Student: The target is Dnd system-associated protein 4 from Burkholderiales, possibly a single domain of it: MRKQSLFSKERLVYWSDEFTDAVNLLTGKDAQGNATHPPLCSLNADAIALAAAIGMRHKRKREFGNGVRKEISTATFATRGLEPYIFLVGLLGGSMTNVEILRPDNEELLIKEFEQYAAGGLEFLRAEFAQAPTKGADWVLEKLFTDPSKDARNQVIPDLI

The starting design is a 67-residue minibinder: SLKVKGKLDKDRVFEIMKEIKEEAEKENPDKEFIKKKVKEIFSQPYEVDEKGKISIIVLILLFLGYQ

Modelled complex:
């Protein structure tokens, strides 16, 4: 039953309540929280981590406002095996020049960066879902992945290969 | 580069990130070591489900890999 964590202590990842409909679509939930179809994302933590990756790919980083927030414990990310990707987002967001963001002292900054990329990704996805309201989240995500000509992105990762 | 279907080793990815973090805690971190370890994360075999659908973790990595 031991669960290992990359964080020095349990921390909270916040996301804005304004994205509840987008997160529900990704997790296959209706407005009451009931399952309505097989989801791509099993938990909200999955959806937030995916959104952060999408935000990073599309260079969408949104500052986190003072509005109503929902929270996910880093323990949930650890159980899902998602913690390494929180650290990857922080590292890659600095183009590998700021390795110090990985240090325990900077875990609050790391999470803030992850939250901002996730918010940017959710904002991007919300717009994409609105443009295809009769399509499911799986269809939209497959479209985004298979047509990278619609992204404006830099080649950060290829120089690692 | 197309990922090869295989069994994802979540423990291995966790351990690689732990090595990266330990290097980052040093007074003079070796950034080339860190880059090599990041490439190792992206080279891990990735799972698809029984229907051939890409798992959420593989999808996260693919979006991150197109930076």
């Amino acid at each position: 039953m031991r669960k290992q964590s990359l964080f020095s202590k349990e921390r909270l990842v916040y996301w804005s309540d304004e994205f509840t409909d987008a997160v529900n679509l990704l997790t296959g939930k209706d407005a009451q929280g009931n399952a309505t179809h097989p989801p791509l994302c099993s938990l909200n933590a999955d959806a937030i981590a995916l959104a952060a990756a999408i935000g990073m790919r599309h260079k969408r980083k949104r500052e986190f406002g003072n509005g109503v927030r929902k929270e996910i414990s880093t323990a949930t990310f650890a159980t899902r095996g998602l913690e390494p990707y929180i650290f990857l987002v922080g590292l890659l967001g600095g183009s590998m020049t700021n390795v110090e963001i990985l240090r325990p002292d900077n875990e609050e900054l790391l999470i803030k960066e992850f939250e901002q990329y996730a918010a940017g990704g959710l904002e991007f996805l919300r717009a994409e879902f609105a443009q295809a309201p009769t399509k499911g989240a799986d269809w939209v995500l497959e479209k985004l992945f298979t047509d990278p000509s619609k992204d404006a992105r830099n080649q950060v990762i290829p120089d690692l290969i | 580069s197309l990922k090869v279907k295989g069994k994802l080793d979540k423990d291995r990815v966790f351990e690689i990130m732990k090595e990266i973090k330990e290097e980052a805690e040093k007074e003079n971190p070796d950034k080339e070591f860190i880059k090599k370890k990041v490439k190792e994360i992206f080279s891990q075999p990735y799972e698809v489900d029984e229907k051939g659908k890409i798992s959420i973790i593989v999808l996260i990595l693919l979006f991150l890999g197109y930076q």

Where do they meet?

Tutor: On a largely hydrophobic, mostly helical surface. Binder helix 1 lies by target Leu6, Pro84, Phe87 and Leu102, helix 2 by Met96 and Val99, and helix 3 by Leu50, Ala53, Tyr85 and Phe145. Every structure and outcome here is a computed prediction, not an assay result.

Student: With that design as the incumbent, what does Ile20Tyr + Ala24Gln do to the binder?

Tutor: Computed binding goes down sharply. Binder Ala24 sits against target Val99 and Leu102, and Ile20 grazes Leu102. The larger side chains may crowd that spot, but the variant cannot be placed reliably, so its contacts are unknown.

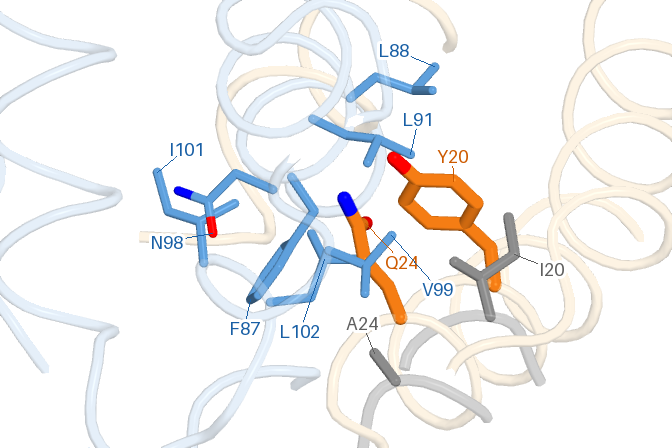
Ala24Gln + Ile20Tyr overlaid on the earlier pose near target Val99 and Leu102, with old side chains gray, new ones orange and target residues blue. Here and below, any dashes link polar atoms that lie close in one sampled model; the text follows the consensus of the predictions, so the two can differ.

Student: How about Phe14Leu + Lys21Val + Val38Phe?

Tutor: That is computed to be strongly unfavorable. Binder Lys21 hydrogen-bonds to the backbone of target Leu6 and Leu102, which valine cannot do. Leu14 loses target Ser5, while Phe38 adds Leu91 and Leu92. The lost hydrogen bonds are a plausible cause, though nothing isolates them.

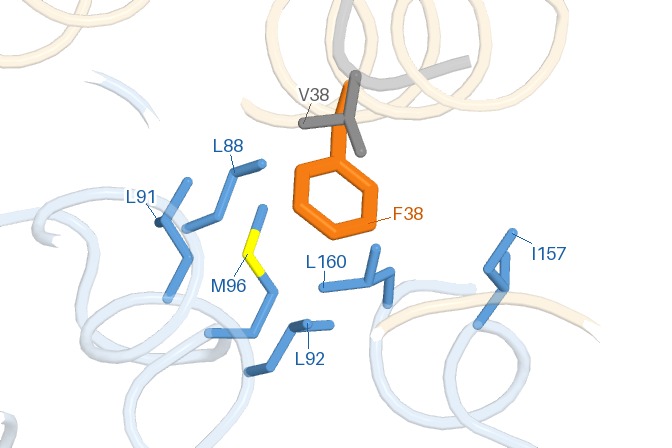
Val38Phe beside target Leu88, Leu91 and Leu92.

Student: And Met17Asp + Ile20Leu, both in helix 1?

Tutor: Computed binding goes down a long way. Binder Met17 nestles among target Leu6, Pro84, Phe87 and Leu88, whereas neither new residue holds a steady contact. Burying a carboxylate among hydrophobic groups is costly, so I suspect the aspartate.

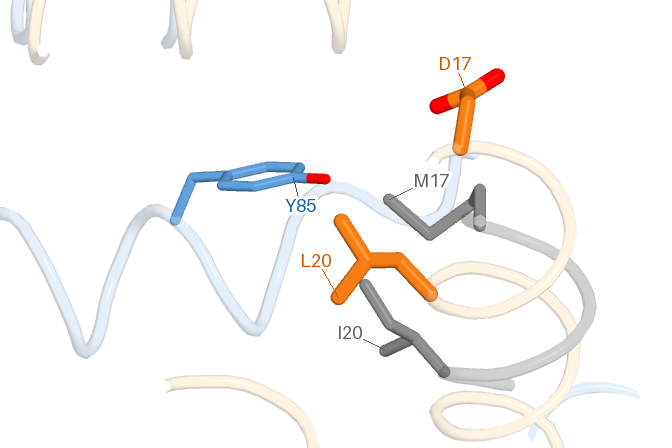
Met17Asp + Ile20Leu near target Tyr85, with the old binder overlaid on the new pose.

Student: What comes of Ile34Met + Lys53Arg?

Tutor: Computed binding holds level, so the incumbent stays. Binder Met34 rests on target Val99 as isoleucine does. Arg53 keeps the salt bridge to target Asp138 and adds a hydrogen bond to the Pro38 backbone. Both changes preserve the existing chemistry.

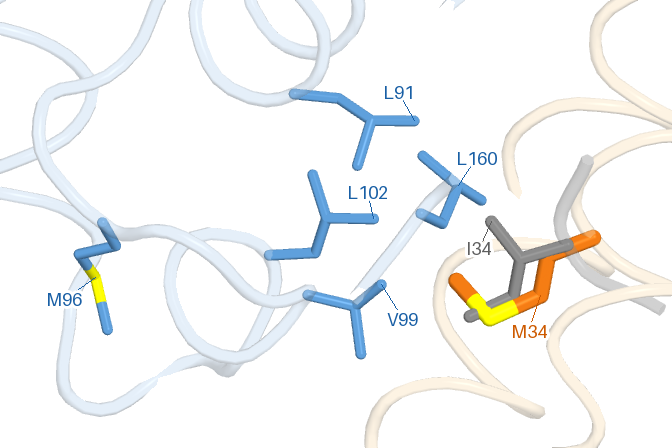
Ile34Met among target Leu91, Met96, Val99 and Leu102.

Student: Lys39Asp + Gln67Glu adds negative charge. Does that matter?

Tutor: It is computed to be roughly neutral. Binder position 39 lets go of target Ile161, and position 67 of Met56 and Val156. Those contacts appear dispensable.

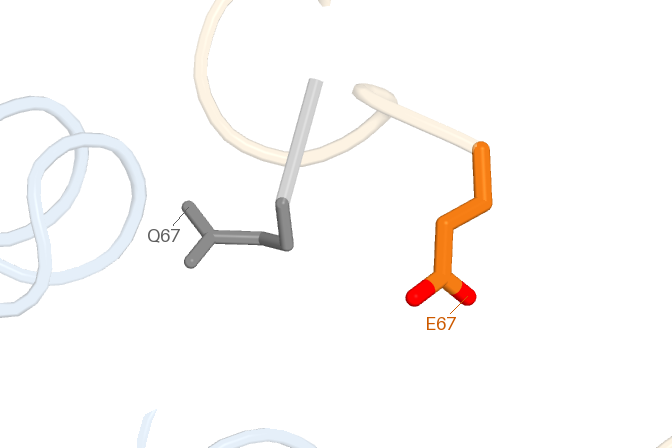
Gln67Glu, with the old binder overlaid on the new pose and no target residue near enough to draw.

Student: What about Ile41Pro + Lys53Arg + Ile57Gln?

Tutor: Computed binding barely moves. Binder Pro41 gives up a faint touch on target Leu88, and this time Arg53 has no salt bridge. Gln57 stays against target Tyr85, reaches Leu82, and hydrogen-bonds to Tyr85 and the Arg80 backbone, which may offset the losses.

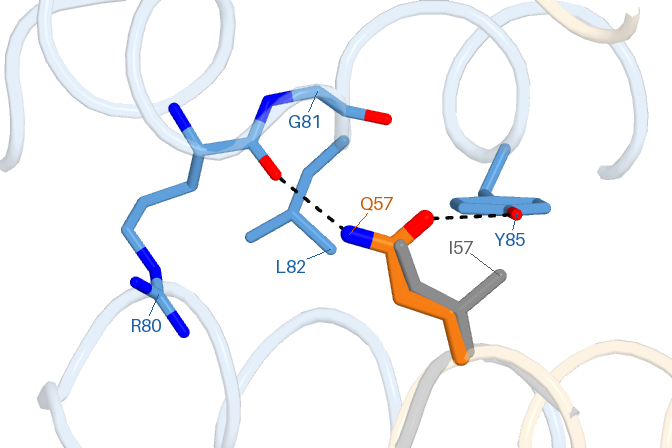
Ile57Gln beside target Arg80, Leu82 and Tyr85.

Student: And Lys26Gln + Glu27Ile, in the loop after helix 1?

Tutor: There is no real change in computed binding. Binder residue 26 hydrogen-bonds to target Arg103 through its backbone, which glutamine can do equally well. Residue 27 only brushes Arg103 either way.

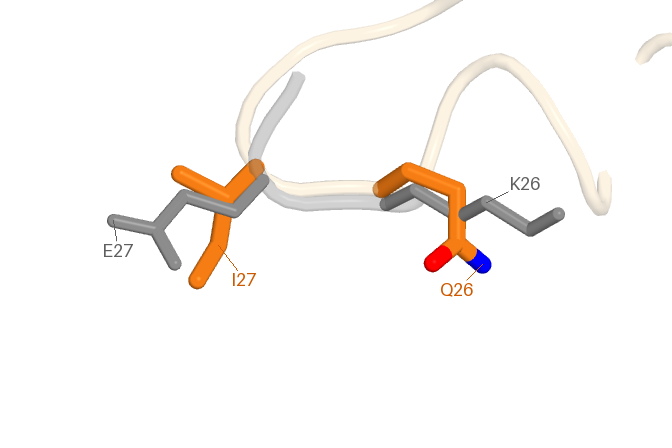
Lys26Gln + Glu27Ile, with no target residue within drawing range.

Student: How does Lys53Phe + Tyr66Arg + Gln67Glu fare?

Tutor: About as well as the incumbent in computed binding. The pose shifts, binder Phe53 cannot form the salt bridge to target Asp138, and Glu67 has no steady partner. Position 66 trades target Arg57 and Phe145 for a glancing contact with Val156. None of the lost contacts seems essential.

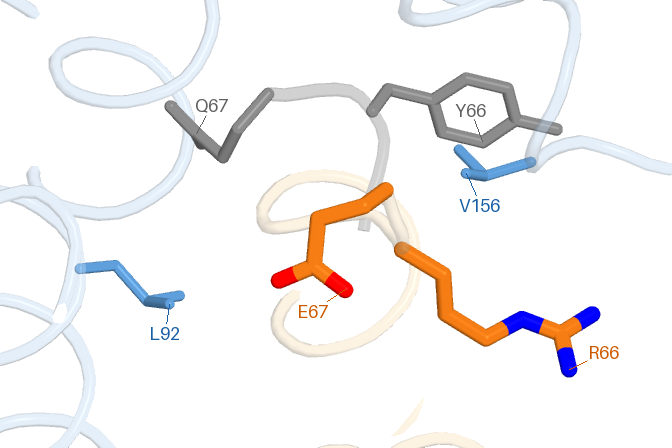
Tyr66Arg + Gln67Glu near target Leu92 and Val156, with the old binder overlaid on the new pose.

Student: What happens with Phe14Leu + Val38Met + Lys39Met?

Tutor: Computed binding stays about the same. Binder Leu14 keeps only target Leu6, Met38 spreads from Leu88 onto Leu91 and Leu92, and Met39 leaves Ile161. Since Leu14 is tolerated here, the second round's drop more likely involves Val21 or the rigid ring of Phe38.

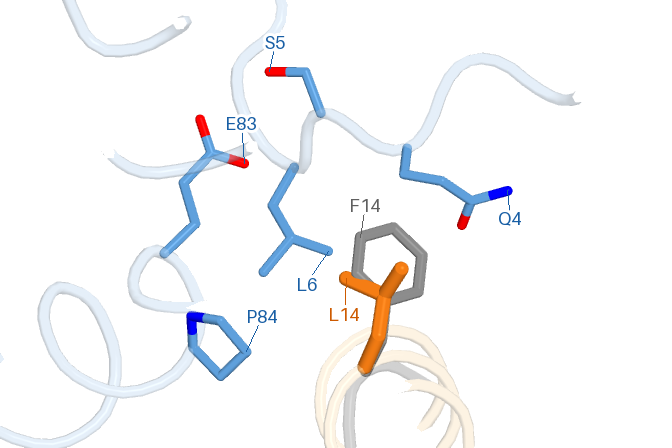
Phe14Leu beside target Gln4, Ser5 and Leu6.

Student: And Ile41Arg + Ile57Val?

Tutor: The pair is computed to be unfavorable. Binder Val57 still meets target Tyr85, Arg41 skims Tyr85 and Leu88, and Leu59 slips off target Leu50. That last loss also occurs in neutral rounds, so the contacts don't explain the decline.

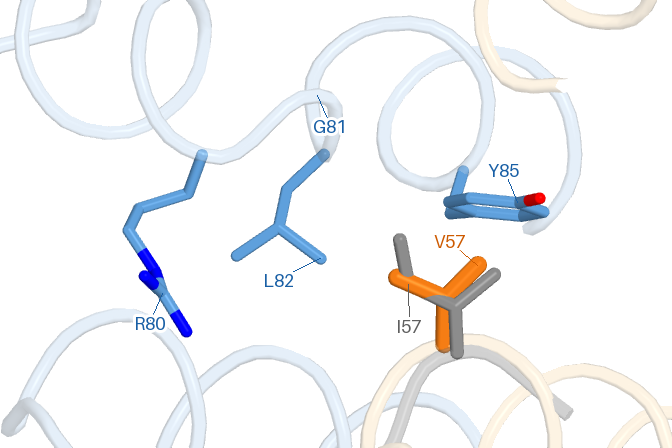
Ile57Val near target Arg80, Leu82 and Tyr85.

Student: What does Lys39Leu + Tyr66Arg do?

Tutor: It leaves computed binding much as it is. Binder position 39 loses target Ile161 and position 66 loses Arg57 and Phe145, while Leu64 picks up Tyr85. Again, both changed positions look forgiving.

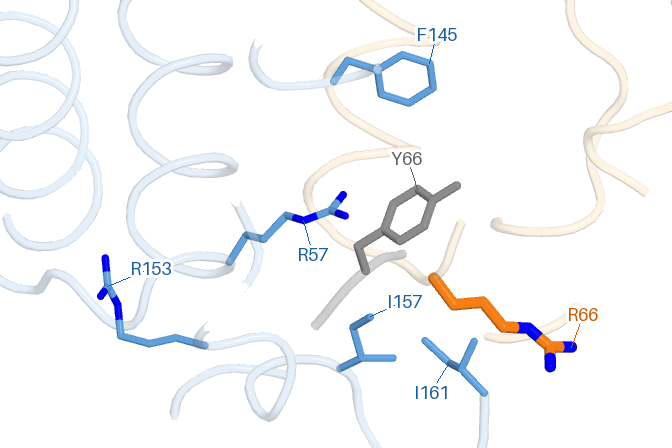
Tyr66Arg near target Arg57 and Phe145.

Student: How about Ile20Met + Lys31Glu + Gly65Val?

Tutor: Computed binding goes up, and this becomes the incumbent. Binder Met20 settles on target Leu102, which isoleucine hardly reaches. Glu31 touches target Thr97 but lacks lysine's hydrogen bond to its backbone and contact with Val99. Val65 meets target Met56 and Arg57, where glycine has no side chain to offer.

The pose also shifts, with binder Ile54 taking up target Leu40, Cys41 and Asp46 as Ile56 leaves Asp46 and Leu50. Added hydrophobic packing may be the reason for the gain, but no single change can claim it.

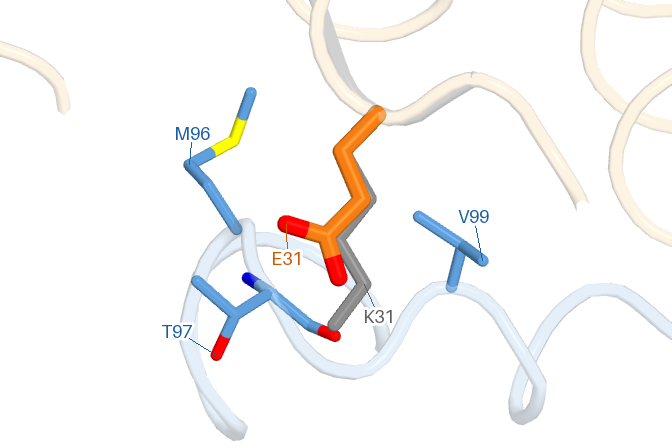
Lys31Glu beside target Met96, Thr97 and Val99.

Student: On that new incumbent, what does Asp11Glu + Met17Ile + Leu61Ile give?

Tutor: A tie in computed binding. Binder Ile17 keeps all four of methionine's partners, supporting the idea that this pocket wants a hydrophobic side chain. Glu11 loses a marginal contact with target Arg2. The pose moves, and position 61 goes from target Ala53, Leu144 and Phe145 to Tyr85.

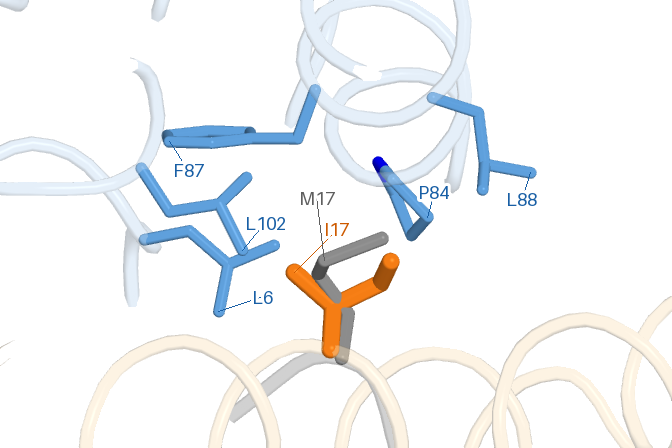
Met17Ile among target Leu6, Pro84, Phe87 and Leu88.

Student: And three aromatics, Lys18Phe + Lys26Tyr + Ile57Phe?

Tutor: Together they are computed to be about neutral. Binder Phe18 leans on target Leu6, and Tyr26 retains the backbone hydrogen bond to Arg103. In a shifted pose, position 57 leaves target Leu141 and Phe145 for Arg80, Leu82 and a backbone hydrogen bond to Tyr85. Gains and losses may cancel.

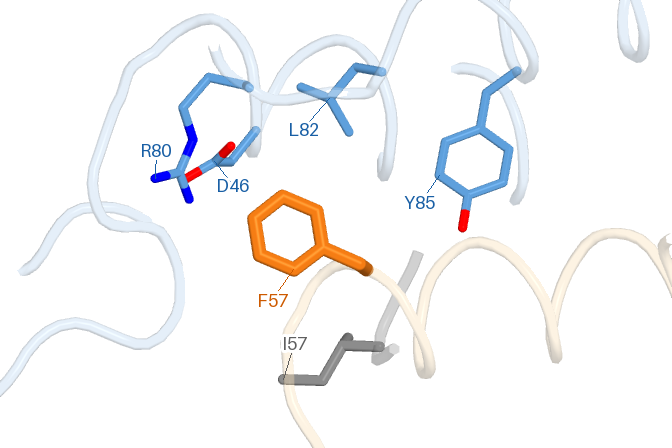
Ile57Phe near target Arg80, Leu82 and Tyr85, with the old binder overlaid on the new pose.

Student: What about Leu8Phe + Leu61Ile?

Tutor: This is computed to be favorable and takes over as the incumbent. Binder Ile61 keeps target Ala53 and exchanges Leu144 and Phe145 for Ile54 and Arg57, while the binder's own Ile54 gains target Leu50. Phe8, like leucine, scarcely touches target Tyr85. Helix 3 may be seated better, but Leu61Ile brings no gain in its earlier combination, so it cannot take the credit alone.

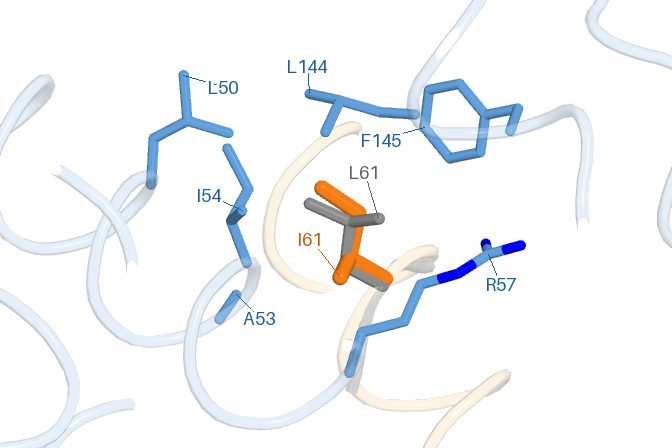
Leu61Ile beside target Ala53, Ile54, Arg57 and Phe145.

Student: From there, how does Leu2Phe + Val58Phe do?

Tutor: Computed binding goes down. Binder position 2 has no steady contact either way. Phe58 keeps target Tyr85 and swaps Leu50 for Ala49, Ala53 and Val89. Meanwhile binder Ser55 loses its backbone hydrogen bond to Tyr85, and Leu62 its contact with that residue. The ring may be displacing its neighbors.

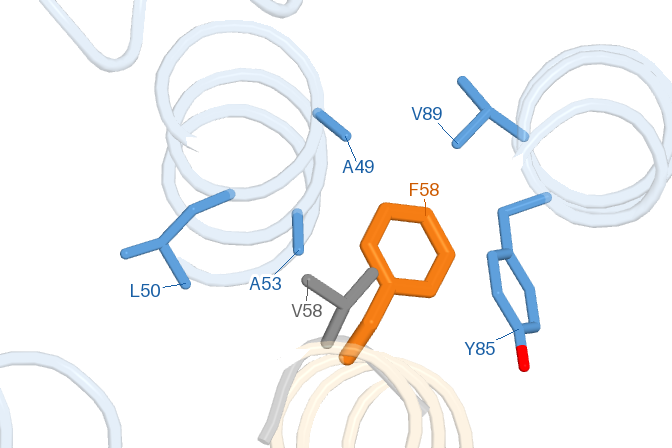
Val58Phe among target Ala49, Leu50, Ala53, Tyr85 and Val89.

Student: And Ile60Lys + Leu62Val + Val65Met?

Tutor: Computed binding goes down steeply. Binder Leu62 spans target Ala53, Tyr85, Leu88 and Leu92, but valine keeps only Tyr85. Lys60 puts a charged side chain against target Phe145, and Met65 leaves Arg57 to reach Tyr85, Leu88 and Val89. The pose shifts, pulling binder Ile54 off target Cys41, Asp46 and Leu50. Helix 3 seems to lose its fit, though any of the three could be responsible.

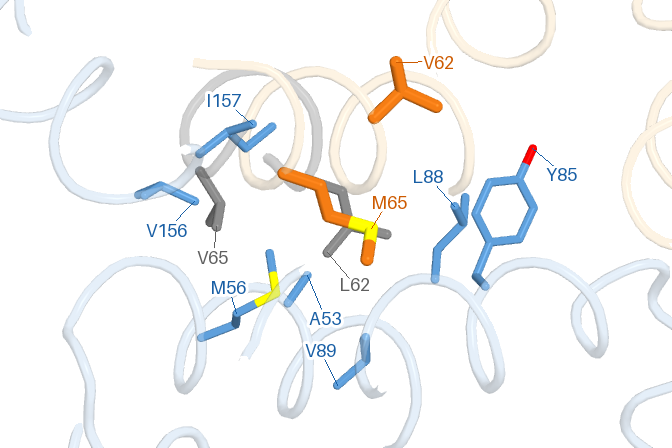
Val65Met + Leu62Val near target Ala53, Met56, Tyr85 and Leu88.

Student: Which design is best overall?

Tutor: The incumbent carrying Leu8Phe + Ile20Met + Lys31Glu + Leu61Ile + Gly65Val, which has a confidently modelled interface and better computed binding than the start: SLKVKGKFDKDRVFEIMKEMKEEAEKENPDEEFIKKKVKEIFSQPYEVDEKGKISIIVLIILFLVYQ

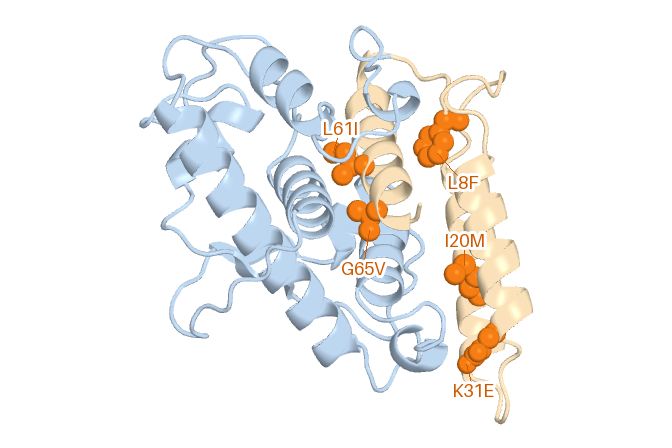
The final complex, with the target pale blue, the binder pale orange and side chains that differ from the start as orange spheres.

Student: So what does this target want from a binder?

Tutor: The predictions favor hydrophobic side chains of well-matched size. On helix 1, that means methionine or isoleucine at 17 for the target's Leu6, Pro84, Phe87 and Leu88 pocket, with Met20 and a small Ala24 against target Leu102. Binder Lys21 adds hydrogen bonds to the target backbone.

On helix 3, they favor aliphatic residues: binder Ile54 and Val58 at target Leu50, Ile60 at Phe145, Ile61 and Leu62 around Ala53, and Val65 at Met56 and Arg57. Binder positions 26, 27, 39, 53, 66 and 67 look tolerant, at least in the earlier design.

They disfavor combinations that put charge at binder positions 17, 41 or 60, enlarge 24 or 58, shorten 62, or remove Lys21's hydrogen bonds. Every round combines changes, so each of these preferences is an inference.